The target is CheW from Nocardioides, a coupling protein of bacterial chemotaxis. Its site is a group of strands and neighboring loops where hydrophobic side chains lie among acidic ones.

Target sequence: MTPTTHLHASPTPWVPVDVQTQYCTFAVDGLLFGVPITQVQEVLRWQPLTPVPLASEQVRGLLNLRGQIVTAVCLRRCLGRPFPDDGDPPLNVVVRSAGEAVSLLVDEVGDVVDTAGHELLPAPANLPAPVRDLLQGVVALPEAILLVLDVDRTVGVPLENPAGGTP

Starting nanobody (VHH): QVQLVESGGGLVQPGGSLRLSCAASGIFARLGTMGWYRQAPGKQRELVARSSSRGSTEYADSVKGRFTISRDNDKSTVYLQMNSLKPEDTAVYYCNIGQPGLGPPFQYESWGQGTQVTVSS

In silico complex, binder last:
Amino acid sequence: MTPTTHLHASPTPWVPVDVQTQYCTFAVDGLLFGVPITQVQEVLRWQPLTPVPLASEQVRGLLNLRGQIVTAVCLRRCLGRPFPDDGDPPLNVVVRSAGEAVSLLVDEVGDVVDTAGHELLPAPANLPAPVRDLLQGVVALPEAILLVLDVDRTVGVPLENPAGGTP
Amino acid sequence: QVQLVESGGGLVQPGGSLRLSCAASGIFARLGTMGWYRQAPGKQRELVARSSSRGSTEYADSVKGRFTISRDNDKSTVYLQMNSLKPEDTAVYYCNIGQPGLGPPFQYESWGQGTQVTVSS
């Protein structure tokens, strides 16, 4: 047996995880968030949603994205934040989690930010738990603290979900 | 941290017009709510007009119909077109940006140095 002709199949104790430095940024209730650009499918203006009866308060409805039915998740409610009382409709940040597209409803969308040279740190303990628990970490930038959102946890994949079978 | 550069103030006769501009520097300035406040001698600073990043506007009652706020998000710049100026509009006009950070009390607010507008016959 010398099936060892595998190209670059050297056994390593770990596989390096590519560190993402480019983030799509957006604001929710005065908090500045980022998600790795590789997890963002697209950004859309507000669209009317089809209501979902008896859905959790985090699920705002469904949107049809070129024939794909996409669940719209209200990030404010995921964070335990009140609905805004202004007249501006939310924007859609369509993210991919476990092969599915989900729309995160956010207040405002910023530019893509490159965080190279800035360390991803643990979320500060003084953040409210509903916010802190949805973060991968934070990046201290010269002008702001960027809250790096854990997309999978935010859209209902976390170990707290007893169904476990997120599609 | 955000720098605001204001311009366009000056002396004008009643009924005249001025256009103020304010450019914000900063990588998150485009996300901010930008606007104009003014302070006349002996008075408190008051809102004149403001614009959200997506163009929603709010005006003080005393300027509605005479002043127009507009915004160029690509340049992170806000403008105030002031028409039909009255002596009561005499004040120092300050640019303001409130950009997101960590939310209240974390929301980051910055002010310009102000530009004088004088309306006098």
């Amino acid at each position: 047996m010398t099936p060892t002709t595998h190209l670059h199949a050297s056994p390593t104790p770990w596989v390096p995880v590519d560190v993402q430095t480019q983030y799509c940024t957006f604001a929710v209730d005065g908090l500045l968030f980022g998600v790795p650009i590789t997890q963002v499918q697209e950004v859309l203006r507000w669209q009317p949603l089809t209501p979902v009866p008896l859905a959790s308060e985090q699920v705002r409805g469904l949107l049809n994205l070129r024939g794909q039915i996409v669940t719209a998740v209200c990030l404010r409610r995921c964070l335990g934040r009140p609905f805004p009382d202004d007249g501006d409709p939310p924007l859609n940040v369509v993210v991919r989690s476990a092969g599915e597209a989900v729309s995160l409803l956010v207040d405002e969308v910023g530019d893509v930010v490159d965080t190279a040279g800035h360390e991803l740190l643990p979320a500060p303990a003084n953040l409210p738990a509903p916010v802190r628990d949805l973060l991968q970490g934070v990046v201290a930038l010269p002008e702001a603290i960027l809250l790096v959102l854990d997309v999978d946890r935010t859209v209902g994949v976390p170990l707290e979900n007893p169904a476990g079978g997120t599609p | 941290q955000v720098q605001l550069v204001e311009s366009g103030g000056g002396l004008v006769q009643p009924g005249g017009s001025l256009r103020l501009s304010c450019a914000a520097s900063g990588i998150f300035a485009r996300l901010g709510t930008m606007g104009w406040y003014r302070q006349a001698p002996g008075k408190q600073r008051e809102l004149v007009a403001r614009s959200s990043s997506r163009g929603s506007t709010e005006y003080a009652d005393s300027v509605k119909g005479r002043f127009t706020i507009s915004r160029d998000n690509d340049k992170s710049t806000v403008y105030l077109q002031m028409n039909s100026l009255k002596p009561e509009d005499t004040a120092v006009y300050y640019c303001n940006i409130g950009q997101p950070g960590l939310g209240p009390p974390f929301q980051y607010e910055s002010w310009g140095q102000g530009t004088q507008v004088t309306v006098s016959s």

All structures here, and all verdicts on whether an edit helps, harms or maintains binding, are computational predictions rather than measurements. Numbering is sequential along each chain, and residues belong to the nanobody unless marked as the target's. Each design edits the best one so far, called the baseline.

What happens with Ile27 to Val in CDR1 plus Arg54 to Gly in CDR2? The Ile27 backbone hydrogen-bonds to target Glu143, while Arg54 bonds to the backbone of target Pro89 and rests against target Leu91.

Result: The design ranks worse and is dropped. It cannot be placed reliably on CheW. Losing the arginine side chain is a plausible cause, but the edits are not tested separately.

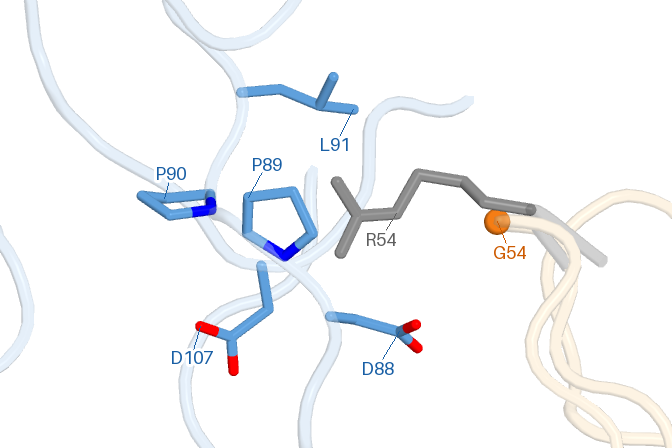
Arg54 to Gly is laid onto the earlier pose, with the old side chain gray, the new residue orange, and target Asp88, Pro89, Leu91 and Asp107 blue. Each close-up shows one of several predicted models, with close polar atoms joined by dashes; the text follows the consensus of the predictions, so the two can differ.

What does Phe106 to Gln do in CDR3, where the ring only grazes target Asn126?

Result: A large predicted gain makes this the baseline. Gln106 finds no lasting partner. Phe28 gains contact with target Glu143 and Leu31 with target Phe26 and Ala27, while CDR2 loses hydrogen bonds. These mixed changes do not readily explain the gain.

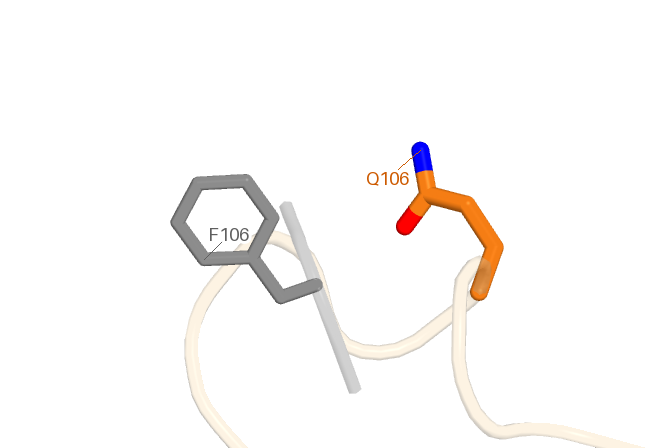
Phe106 to Gln is shown with the old binder laid onto the new pose and no target residue near enough to draw.

Gly32 in CDR1 has no steady contact with CheW. How does Gly32 to Phe fare?

Result: It ranks better and is kept. The pose shifts, the ring settles against target Ala27, Gly30, Leu31 and Leu32, and CDR2 recovers its hydrogen bonds to target Asp88, Pro89 and Glu108. Covering this nonpolar patch probably supplies the benefit.

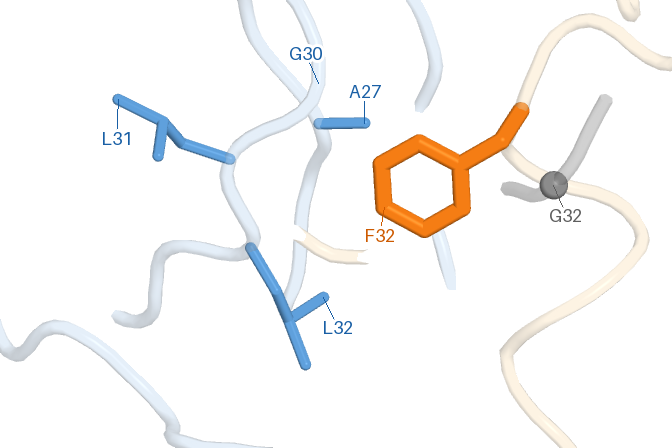
Gly32 to Phe appears beside target Ala27, Gly30, Leu31 and Leu32.

Tyr108 in CDR3 shares a backbone hydrogen bond with target Gly30 and leans on target Ala144. What follows from Tyr108 to Arg?

Result: The calculation strongly disfavors it, so tyrosine stays. In a shifted pose, Arg108 lies near target Arg81. Lost aromatic packing is a likely cost, perhaps compounded by repulsion between the positive charges.

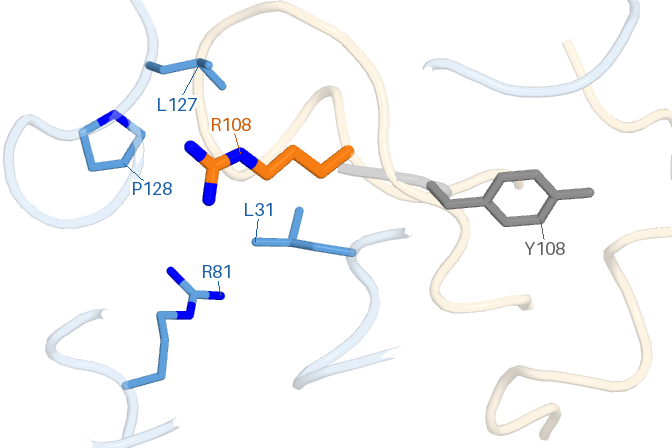
Tyr108 to Arg is shown near target Leu31, Arg81, Leu127 and Pro128, with the old binder laid onto the new pose.

Phe32 covers target Ala27, Gly30, Leu31 and Leu32. What does adding a hydroxyl, Phe32 to Tyr, change?

Result: The design scores far below the baseline and is set aside. Tyr32 hydrogen-bonds to the backbone of target Glu143, the pose moves, and the recovered CDR2 bonds disappear. A hydroxyl is costly to bury without a partner, and reaching one may pull the nanobody out of register.

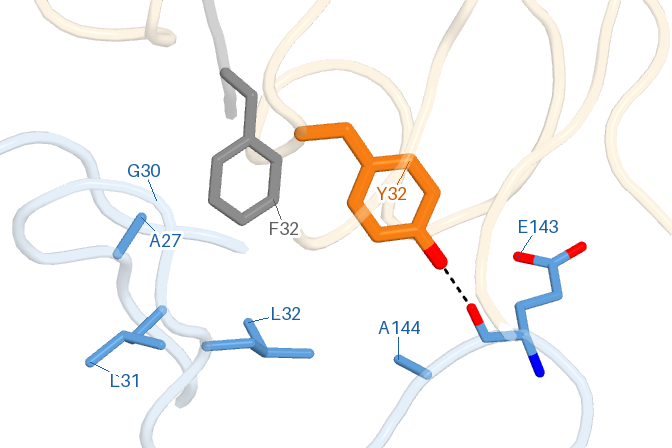
Phe32 to Tyr is drawn with target Ala27, Gly30, Leu31, Leu32 and Glu143.

Gln107 in CDR3 lies against target Leu31. What comes of Gln107 to Gly?

Result: It comes out ahead in the prediction and is carried forward. Gly107 only brushes target Gly30 and Leu31, but Leu102 now meets target Leu31, Pro105 meets target Ile145, and the Phe28 backbone bonds to target Glu143. Glycine's small size and flexibility may let its neighbors settle closer.

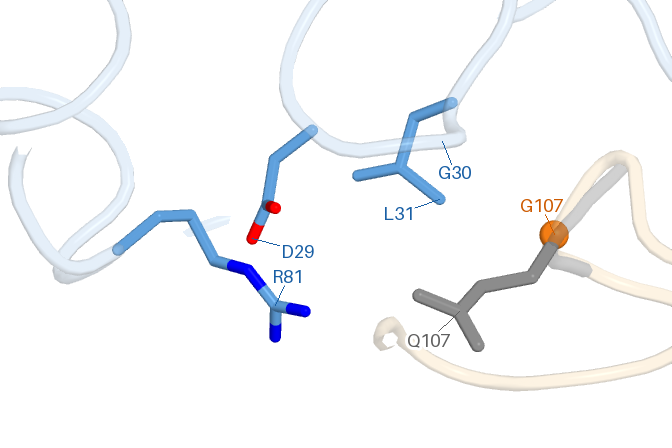
Gln107 to Gly appears with target Asp29, Gly30, Leu31 and Arg81.

Arg30 in CDR1 forms a salt bridge with target Asp111, and Ser52 in CDR2 hydrogen-bonds to target Asp88. How do Arg30 to Phe and Ser52 to Asp fare together?

Result: This is a large predicted loss, and neither edit is kept. No dependable pose emerges. Removing the salt bridge or setting one aspartate beside another could each be responsible.

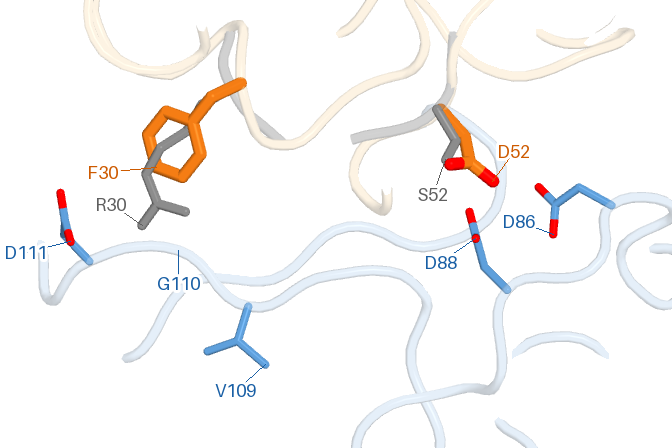
Arg30 to Phe and Ser52 to Asp are laid onto the earlier pose near target Asp86, Asp88 and Asp111.

In CDR3, Leu102 touches target Leu31, Arg81 and Pro128, while Gln106 by now bonds to target Asn126 and contacts target Leu127. What about Leu102 to Phe with Gln106 to Phe?

Result: The pair ranks worse, leaving the baseline in place. Phe102 meets target Leu31 and Leu127, and Phe106 meets target Pro124, Leu127, Val138 and Ile145. However, the pose shifts, and the backbone bonds from Gln1 and Phe28 to target Pro142 and Glu143 break. Fitting both rings may cost more than their packing returns.

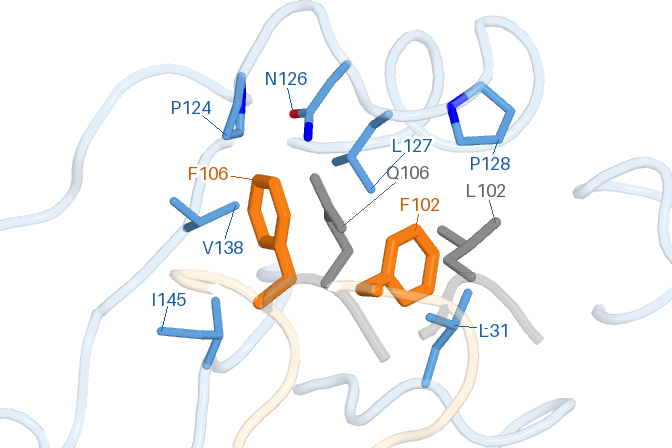
Leu102 to Phe and Gln106 to Phe are shown among target Leu31, Pro124, Leu127, Val138 and Ile145.

The nanobody's own Leu31, in CDR1, sits against target Glu108 and Gly110. How does Leu31 to Tyr compare?

Result: It comes out far behind and is discarded. Tyr31 adds contacts with target Ala27 and Leu32 and a bond to the backbone of target Gly110, but the nanobody shifts and loses the Gln1 and Phe28 backbone bonds. The ring is probably too bulky for the baseline arrangement.

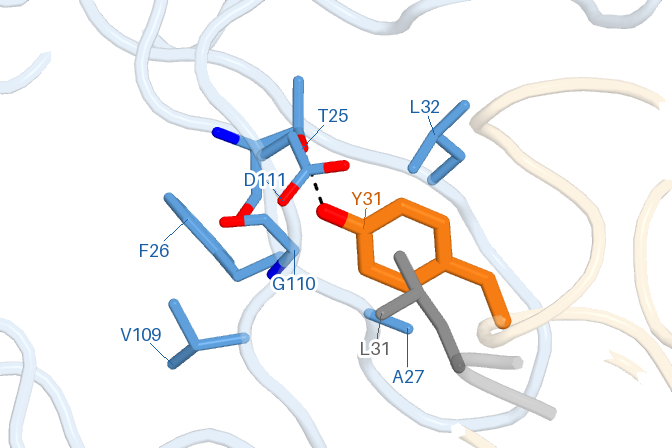
Leu31 to Tyr is drawn with target Ala27, Leu32, Val109 and Gly110.

What if that leucine, against target Glu108 and Gly110, takes a charge through Leu31 to Lys?

Result: The design ranks far worse, so leucine remains. The prediction yields no trustworthy placement. Despite the acids nearby, this spot may be too enclosed for a charged group that needs water or a well-placed partner.

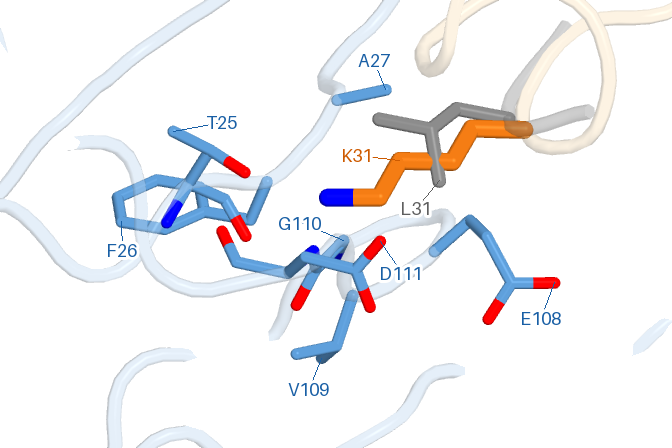
Leu31 to Lys is laid onto the earlier pose beside target Ala27, Glu108, Gly110 and Asp111.

Ser53 in CDR2 touches target Glu108 and hydrogen-bonds to it. What is the effect of Ser53 to Lys?

Result: It is heavily disfavored by the calculation and is not kept. Lys53 forms a salt bridge with target Glu108 and a backbone bond with target Asp88, yet the pose shifts and the Gln1 and Phe28 backbone bonds are lost. Making room for the longer side chain seems to disturb distant contacts.

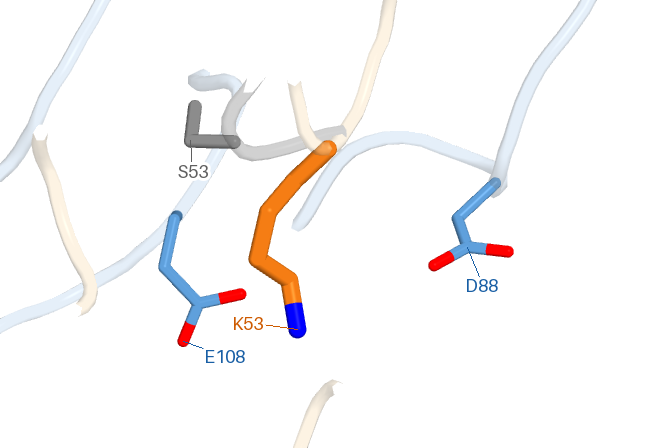
Ser53 to Lys appears with target Asp88 and Glu108, the old binder laid onto the new pose.

How does a change of shape alone, Leu31 to Ile, play out where leucine meets target Glu108 and Gly110?

Result: It scores far below the baseline, which stands. In a shifted pose, Ile31 touches target Leu32 and Glu108 but leaves target Gly110, and the Gln1 and Phe28 backbone bonds break again. Isoleucine branches closer to the backbone, which may spoil a close fit against the strand.

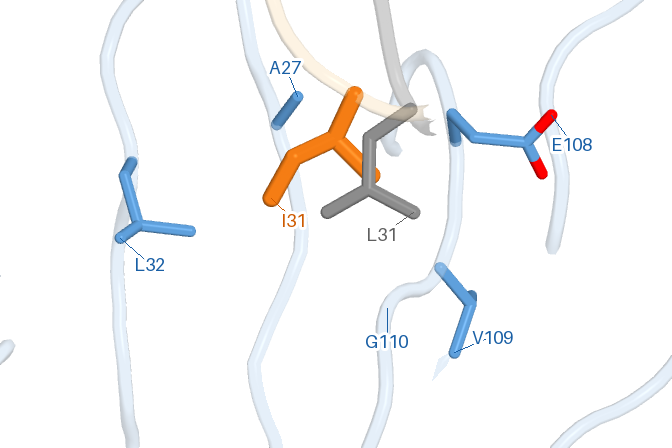
Leu31 to Ile is shown against target Ala27, Leu32, Glu108 and Gly110.

Tyr108 still contacts target Ala144 and bonds through its backbone to target Gly30. Where does Tyr108 to Lys land?

Result: The predicted loss is large, and tyrosine is retained. Lys108 holds no steady contact, and Gln106 lets go of target Asn126 and Leu127. As with arginine, a flexible, positive side chain appears unable to replace the ring's packing.

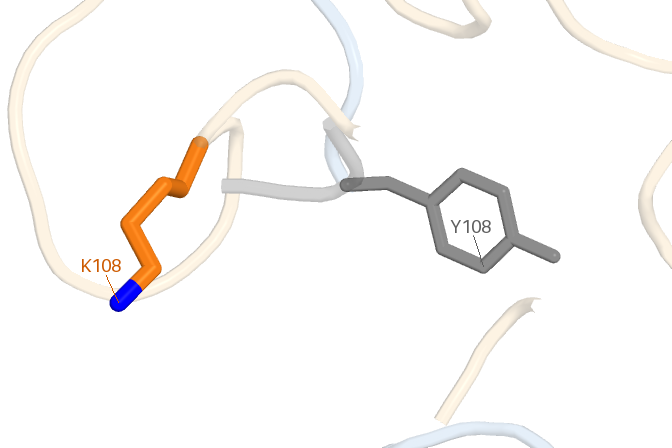
Tyr108 to Lys is shown with the old binder laid onto the new pose and no target residue within drawing range.

Thr33 in CDR1 has no stable target contact, while Gln106 engages target Asn126 and Leu127. What do Thr33 to Pro and Gln106 to Phe do together?

Result: The design is favored by the calculation and becomes the baseline. Phe106 nestles against target Pro124, Asn126, Leu127 and Ile145, and Leu102 gains a backbone bond with target Asp29. Pro33 has no steady partner but may stiffen its loop. The ring now reaches a largely hydrophobic surface that it missed at the start, although neither edit can be credited alone.

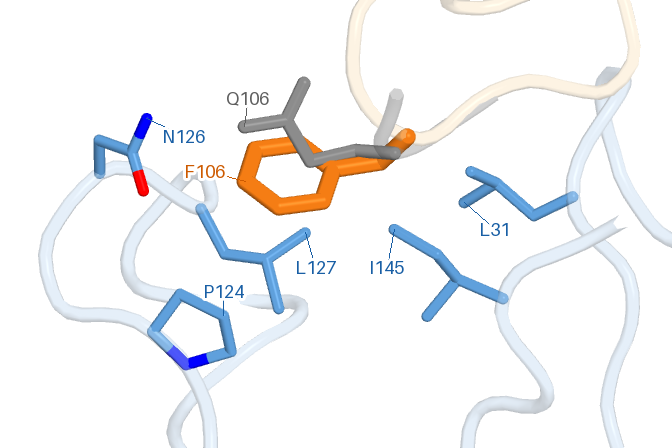
Gln106 to Phe is drawn among target Pro124, Asn126, Leu127 and Ile145.

Leu31 rests on target Glu108 and Gly110, and Gly98 in CDR3 just skims target Gly30. What happens with Leu31 to Ile plus Gly98 to Asp?

Result: The pair comes out far behind in the prediction and is dropped. Ile31 keeps only target Glu108, Asp98 finds no lasting partner, and Gln1 and Arg30 lose bonds to the target backbone. Isoleucine's earlier showing suggests it contributes, while aspartate's share is unknown.

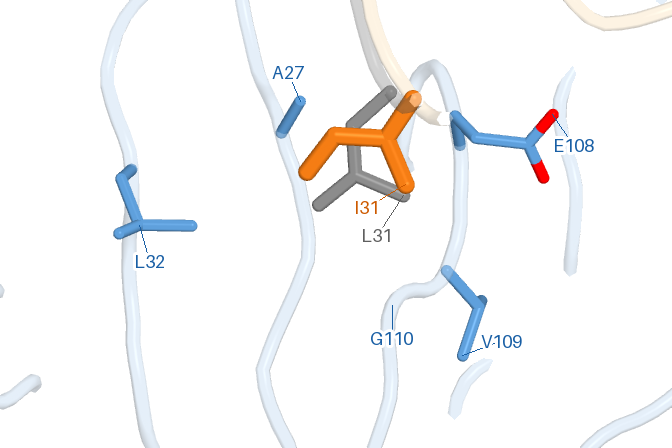
Leu31 to Ile appears near target Glu108, Val109 and Gly110.

The best design overall carries Gly32 to Phe, Thr33 to Pro and Gln107 to Gly, with position 106 back at its original phenylalanine. It ranks far better than the start, and its interface is predicted with confidence.

Final sequence: QVQLVESGGGLVQPGGSLRLSCAASGIFARLFPMGWYRQAPGKQRELVARSSSRGSTEYADSVKGRFTISRDNDKSTVYLQMNSLKPEDTAVYYCNIGQPGLGPPFGYESWGQGTQVTVSS

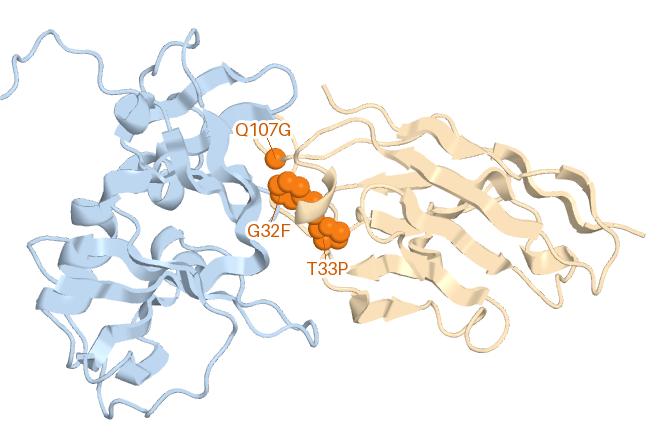
The whole final complex shows the target in pale blue and the nanobody in pale orange, with side chains that differ from the start as orange spheres.

What, then, does CheW want from a binder? The predictions favor a closely fitted hydrophobic CDR1: Phe28 against target Leu32, Val113, Leu141 and Ala144, Leu31 against target Glu108 and Gly110, and Phe32 over target Ala27, Gly30, Leu31 and Leu32. In CDR3, they favor Tyr108 beside target Ala144 and glycine at 107. The best design also sets nonpolar Leu102 and Phe106 along the target loop from Pro124 to Pro128, though the value of Phe106 seems to depend on its surroundings.

Around that core, the favored design offers hydrogen-bond donors to an acidic rim. Arg30 pairs with target Asp111, Ser52 and Ser56 with target Asp88, and the small Ser53 with target Glu108, while Arg54 reaches the target backbone at Pro89 and Asp107. The backbones of Gln1, Ile27 and Phe28 hold target Pro142 and Glu143.

The predictions disfavor tyrosine, lysine or isoleucine at nanobody position 31, a ring hydroxyl at 32, lysine at 53 and a positive charge at 108, as well as the paired edits that remove Arg30 or Arg54. Several disfavored designs gain a hydrogen bond or salt bridge while shifting the pose, so a new contact is best weighed against what the rest of the modelled interface gives up.